User: The target is the ubiquitin-like domain-containing protein from Rotaria.

Target sequence: MRDFLQKKNMNDDVYRYHMKVQIEYASDIHQIIIMSHQSICVRDLQMKLYELFSVPPNGQRLVYKGIDLHCYPNATLESLSFKNNSLIRFVGVRFQEYR

Starting minibinder sequence: QVSEEEVRRFRDALVDEFADRGYDLVQVQPFGPNVYTLDLRDPSLPDSDDNLVTVVVLVEGDRILARVLGSPDNPVVEVFELQ

Predicted structure:
Amino acid sequence: MRDFLQKKNMNDDVYRYHMKVQIEYASDIHQIIIMSHQSICVRDLQMKLYELFSVPPNGQRLVYKGIDLHCYPNATLESLSFKNNSLIRFVGVRFQEYR
Amino acid sequence: QVSEEEVRRFRDALVDEFADRGYDLVQVQPFGPNVYTLDLRDPSLPDSDDNLVTVVVLVEGDRILARVLGSPDNPVVEVFELQ
């Protein structure tokens, strides 16, 4: 065991759900992490993308293995067979007008 | 309050631990001031994003926690903390 590492009991962890995914957006691949106290749903992904790319969920088109994720905001990523590092295409329309 | 040196030492200890397990470090990537990831690869497996092992490190005040990510059914398979 390394001096600086102590193995911990996973049941004491506040964030029990973590998902790292890749987002293809504007010809770049972006890596994002989502952390949650409960199962991660598509809405959680959409809110993270809103934070990062300033595209609100209703302007997001997200495609994963031929599925339009934006049609299923309450589906868990588990139910859609996501893996860590899964690649999602973000074909979004950015609303660029500022007021 | 965790120091920058403690963060580096914790990261290096994780890299060494997984190197002993046969994993090569692919990248370290920040996700804000308090979160970074290690992406690790067992070179005996095919080069696929499905075969990357991701460790999420969270720095919270005087604590550093590392979570080894797993599958959707078992999303965190191992946890380390700064000792």

Advisor: Every structure and effect on binding described here is a computed prediction, not a laboratory measurement.

User: The binder's L69, in strand 4, rests against target H18 and N84. How does the L69F mutant compare with the starting design in affinity?

Advisor: It is predicted to outperform the start and becomes the working design. F69 keeps target H18, leaves N84, and reaches R16, Y17 and M35. A flat ring probably covers this surface better than branched leucine, though contacts also shift elsewhere.

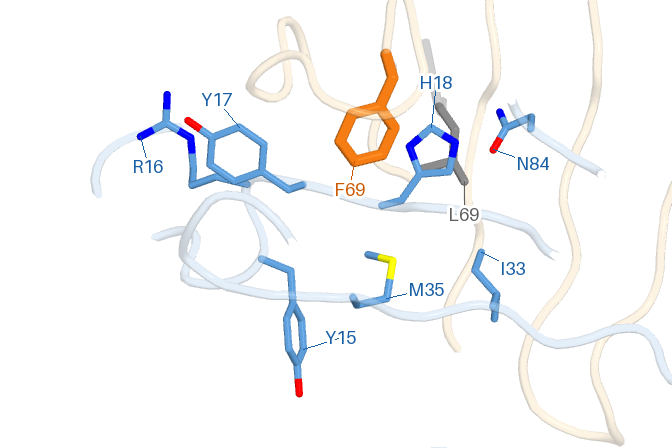
L69F near target R16, Y17, H18 and M35, with the old side chain gray, the new one orange and target residues blue. In every panel, a dashed line is a polar contact in that particular model; the text goes by what most predictions agree on, which may be fewer bonds.

User: In helix 1, binder E17 touches target L5 and forms a salt bridge with R2. Is E17D a gain, a loss or neutral for binding?

Advisor: A predicted loss, so E17 stays. D17 only grazes target R2, losing both the salt bridge and the L5 contact. Aspartate keeps the charge but, being one carbon shorter, seems to lack the reach.

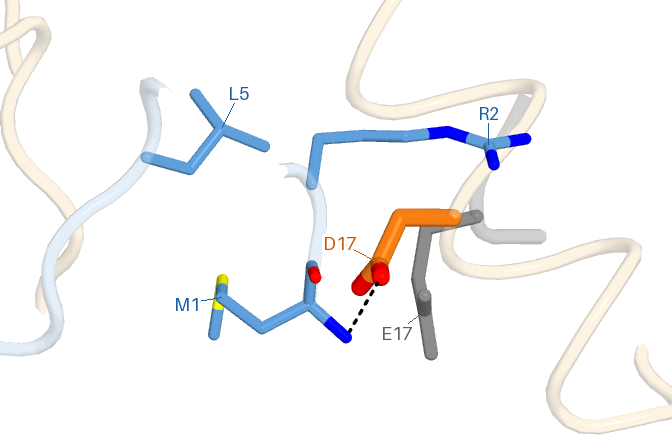
E17D beside target M1, R2 and L5.

User: In a binder loop, P72 has no stable contact, and D73 lies near the target's similarly charged E78. How does P72A+D73N affect the bound state?

Advisor: The modelled bound state is stabilised, and both substitutions are carried forward. A72 settles against target M19 and N84, and N73 against E78. Relieving charge repulsion and freeing the backbone from proline may both help, but this mutant cannot separate them.

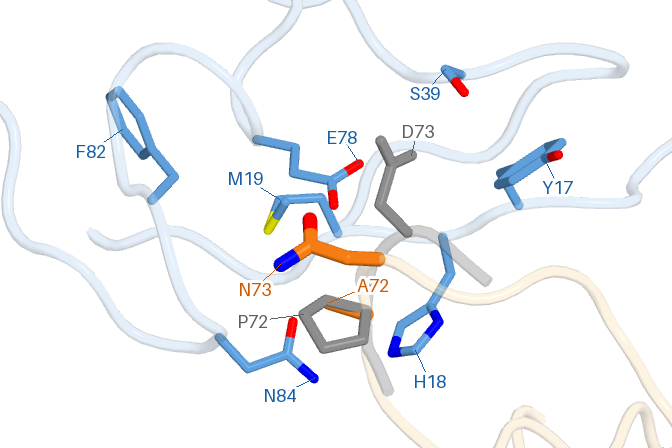
P72A+D73N with target M19, E78, F82 and N84.

User: The binder's A13, in helix 1, touches target L5. Does A13Q make a better or a worse binder?

Advisor: A worse binder by prediction, so A13 remains. Q13 contacts target R2 and F4 and hydrogen-bonds to D3, but leaves L5, while binder R9 loses target F4. The new polar bonds apparently do not repay the disturbed packing.

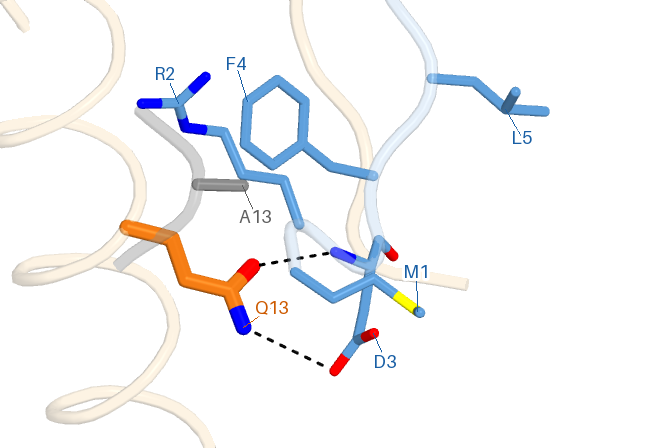
A13Q alongside target R2, D3, F4 and L5.

User: On the same helix, D20 forms a salt bridge with target R2. How does D20E compare with the working design?

Advisor: Its predicted affinity falls short, and D20 is kept. E20 retains the bridge and also lies against target R2, but binder E17 loses target L5. The extra length may nudge this part of the target out of position.

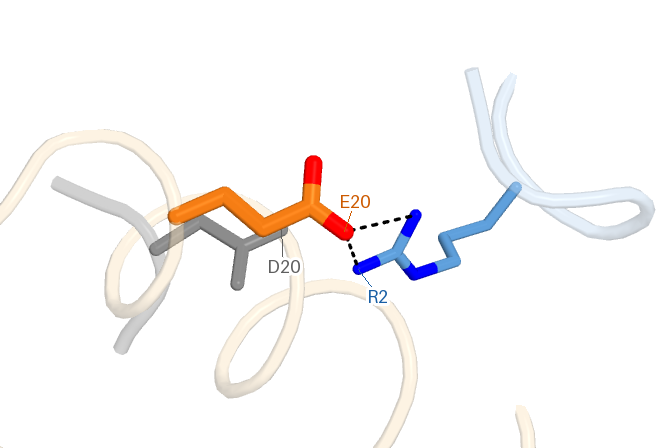
D20E next to target R2.

User: The binder's loop residue S71 only brushes target H18. Would you label S71G a gain, a loss or neutral?

Advisor: A computed gain, and G71 joins the working design. It too only brushes target H18, so contacts do not explain the result. Glycine may allow a more comfortable turn in the loop.

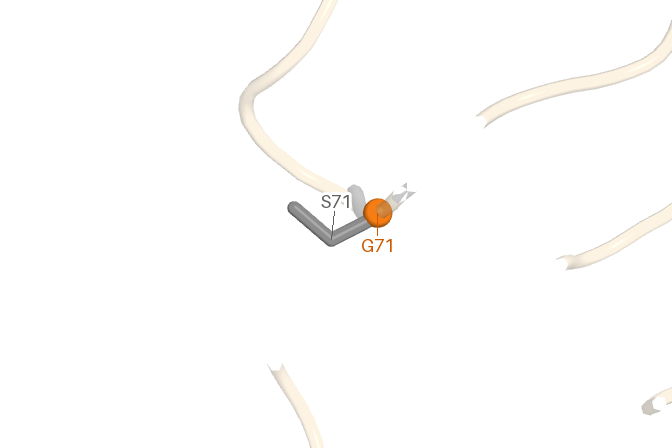
S71G, with no target residue close enough to be drawn.

User: In another binder loop, F31 lies against target K20, Q31, I32 and I33. What does F31D do to the bound state?

Advisor: It is predicted to be greatly destabilised, so F31 stays. The mutant cannot be placed reliably on the target, leaving its contacts unknown. A small, charged side chain is probably a poor cover for this largely nonpolar patch.

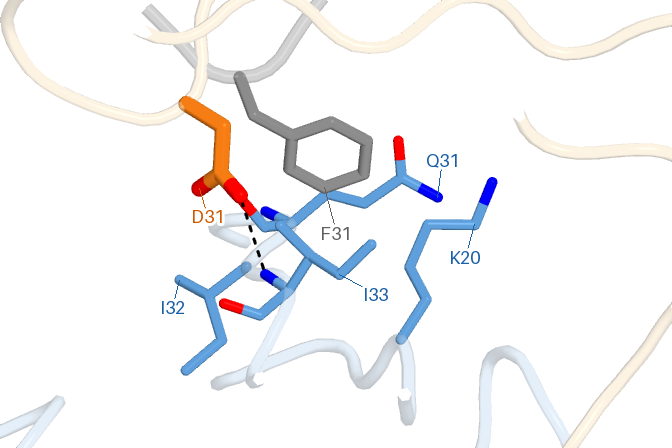
F31D with target K20, Q31, I32 and I33.

User: Back at binder A13, which sits against target L5, is A13Y a better or a worse binder?

Advisor: A much worse one, as modelled, and alanine is retained. Y13 finds no lasting contact, binder L14 loses target L5, and binder E17 loses its salt bridge to target R2. Together with A13Q, this suggests that the helix needs a small residue here to lie close to the target.

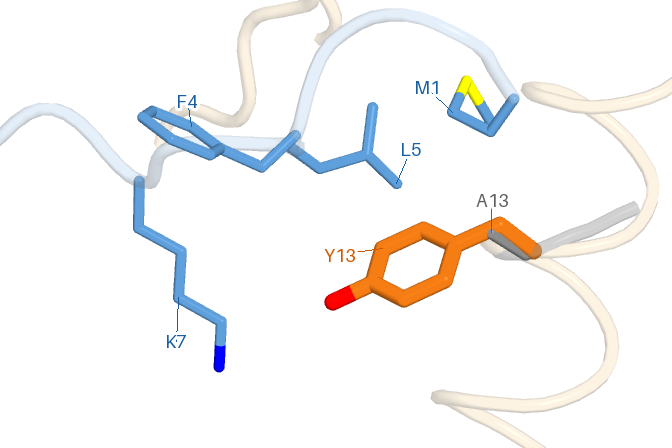
A13Y near target M1, F4, L5 and K7.

User: The binder's loop residue A72 touches target M19 and N84. How does the reversion A72P compare with the working design?

Advisor: It is expected to fall short in affinity, so A72 stays. Proline touches the same residues, but the salt bridge from binder D50 to target K83 disappears. Alanine thus appears to contribute in its own right, perhaps through backbone freedom more than direct contact.

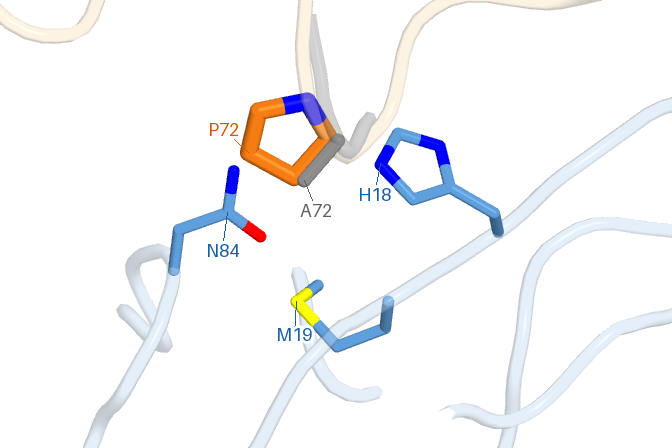
A72P beside target H18, M19 and N84.

User: Its neighbour N73 rests on target E78. Is N73R a gain, a loss or neutral?

Advisor: A large predicted loss, and N73 is kept. R73 still touches target E78 and hydrogen-bonds to the backbone of F82, but forms no salt bridge despite its positive charge. Binder D50 loses its bridge to target K83, and binder R63 approaches the target's positive K8. Accommodating the long arginine may shift the binder unfavourably.

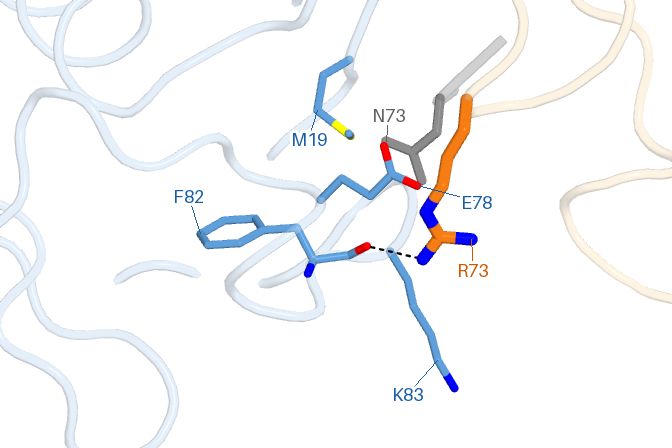
N73R with target M19, E78, F82 and K83.

User: In strand 2, binder D39 makes a salt bridge with target K20. How would you characterise the impact of D39Q on the bound state?

Advisor: The computed bound state is strongly destabilised, so D39 remains. No dependable arrangement of the complex emerges. Glutamine can hydrogen-bond but has no charge to offer the lysine, which suggests that this ion pair is an anchor.

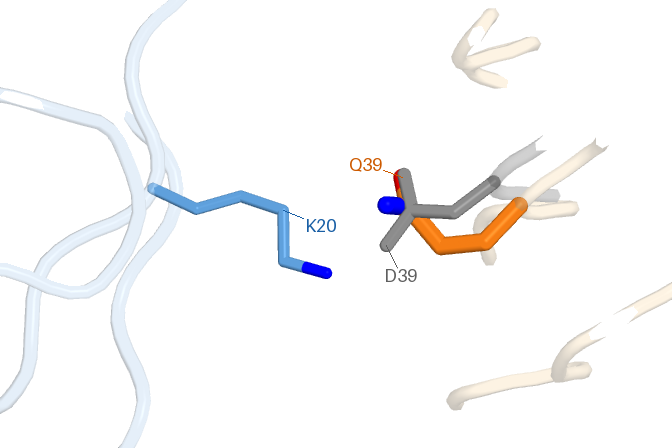
D39Q next to target K20.

User: The binder's F69, in strand 4, covers target R16, Y17, H18 and M35. Does F69H give a better or a worse binder?

Advisor: A better binder in the prediction, and H69 enters the working design. It touches just Y17 and H18 on the target but adds a hydrogen bond to H18, while binder V35 gains target I33. Histidine probably suits this partly polar surface by combining a flat ring with hydrogen bonding.

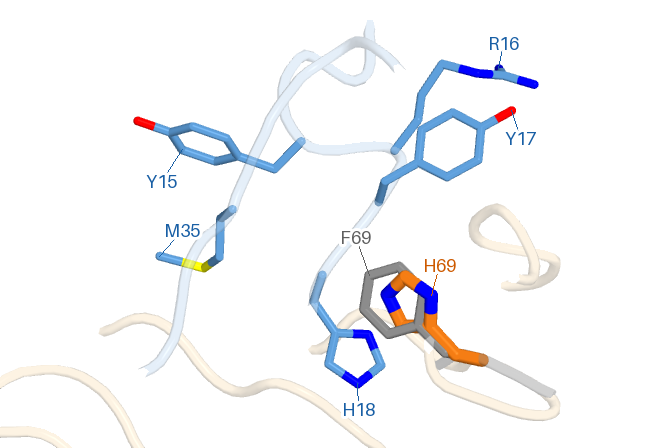
F69H among target Y15, R16, Y17, H18 and M35.

User: Binder F31 contacts target K20, Q31, I32 and I33, while binder V77, in strand 5, skims target M10. How does F31W+V77L compare with the working design?

Advisor: It falls far short in predicted affinity, and neither substitution is kept. W31 has the same partners as before, and L77 still only skims target M10. Some contacts appear elsewhere, but binder Q29 loses target K20 and N85, and binder V35 loses target I33. Tryptophan may crowd its neighbours, though the blame cannot be assigned to either change alone.

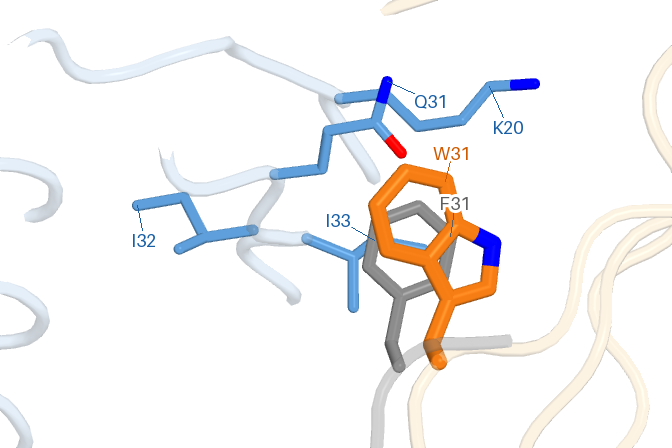
F31W with target K20, Q31, I32 and I33.

User: In helix 1, binder D16 makes only glancing contact with target R2. Is D16I a gain, a loss or neutral?

Advisor: Neutral, as predicted, so D16 stays. Both I16 and binder E17 now lie against target R2. That added contact seems worth little, perhaps because it is at the edge of the interface.

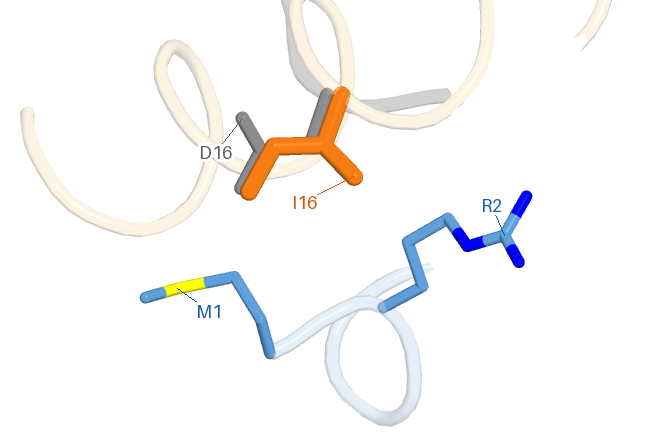
D16I beside target M1 and R2.

User: Binder R9, in helix 1, touches target F4, and binder V56, in strand 3, touches target H18 and I33. What does R9Y+V56G do to the bound state?

Advisor: The modelled bound state is severely destabilised, and both substitutions are dropped. Y9 still meets target F4, but G56 holds no contact, and binder Q29, V35 and L58 lose packing against target K20, I33 and Y15, respectively. Glycine plausibly leaves a cavity and weakens the strand, although its effect is not isolated from R9Y.

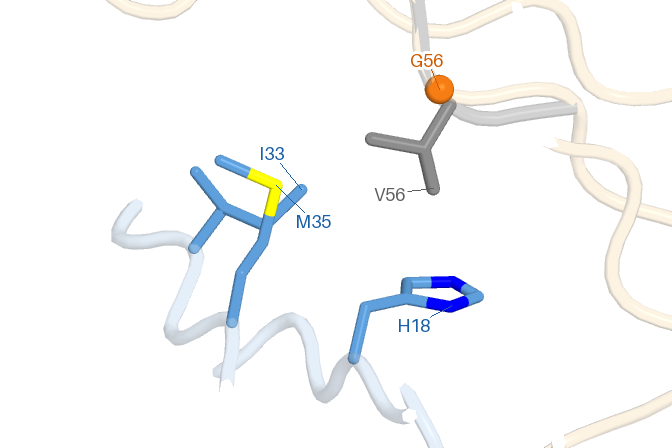
V56G near target H18, I33 and M35.

User: With the binder's loop residue A72 against target M19 and N84, does A72M make a better or a worse binder?

Advisor: A worse binder is predicted, so A72 remains. M72 keeps target N84 but trades M19 for K83. The longer side chain may not fit where alanine's methyl group sits.

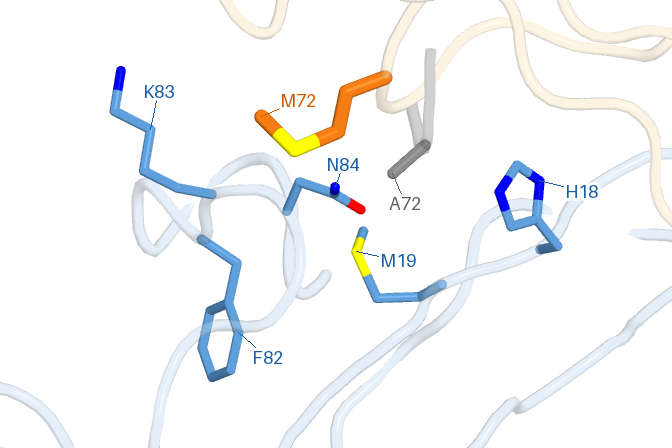
A72M with target H18, M19, F82, K83 and N84.

User: Which design is best overall?

Advisor: The one carrying L69H+S71G+P72A+D73N, which is predicted to bind far better than the start, with a confidently modelled interface.

Its sequence: QVSEEEVRRFRDALVDEFADRGYDLVQVQPFGPNVYTLDLRDPSLPDSDDNLVTVVVLVEGDRILARVHGGANNPVVEVFELQ

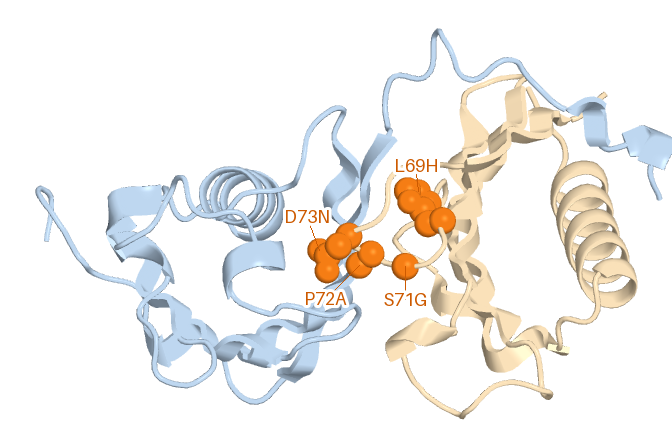
The whole final complex, with the target pale blue, the binder pale orange and the side chains that differ from the start as orange spheres.

User: What does this target want from a binder?

Advisor: The predictions favour a central patch with phenylalanine at binder position 31 over target K20, Q31, I32 and I33, and an acid at binder 39 pairing with target K20. Valine at binder 56, against target H18 and I33, probably matters too. Binder 69 does best with a ring, preferably histidine, facing target Y17 and H18. In the following loop, they favour glycine at 71, alanine at 72 and, less certainly, neutral asparagine at 73 beside target E78.

The target's N-terminal stretch is held by backbone hydrogen bonds from binder V79, E81 and Q83, which are never varied here, and by helix 1. There the predictions favour a small alanine at 13 against target L5, with glutamate at 17 and aspartate at 20 pairing with target R2.

They argue against larger side chains at binder 13 or 72, proline at 72, arginine at 73, aspartate at 31, loss of the charge at 39, and changes in acid length at 17 or 20. Extra contacts alone do not ensure better predicted binding, especially when existing ones are displaced.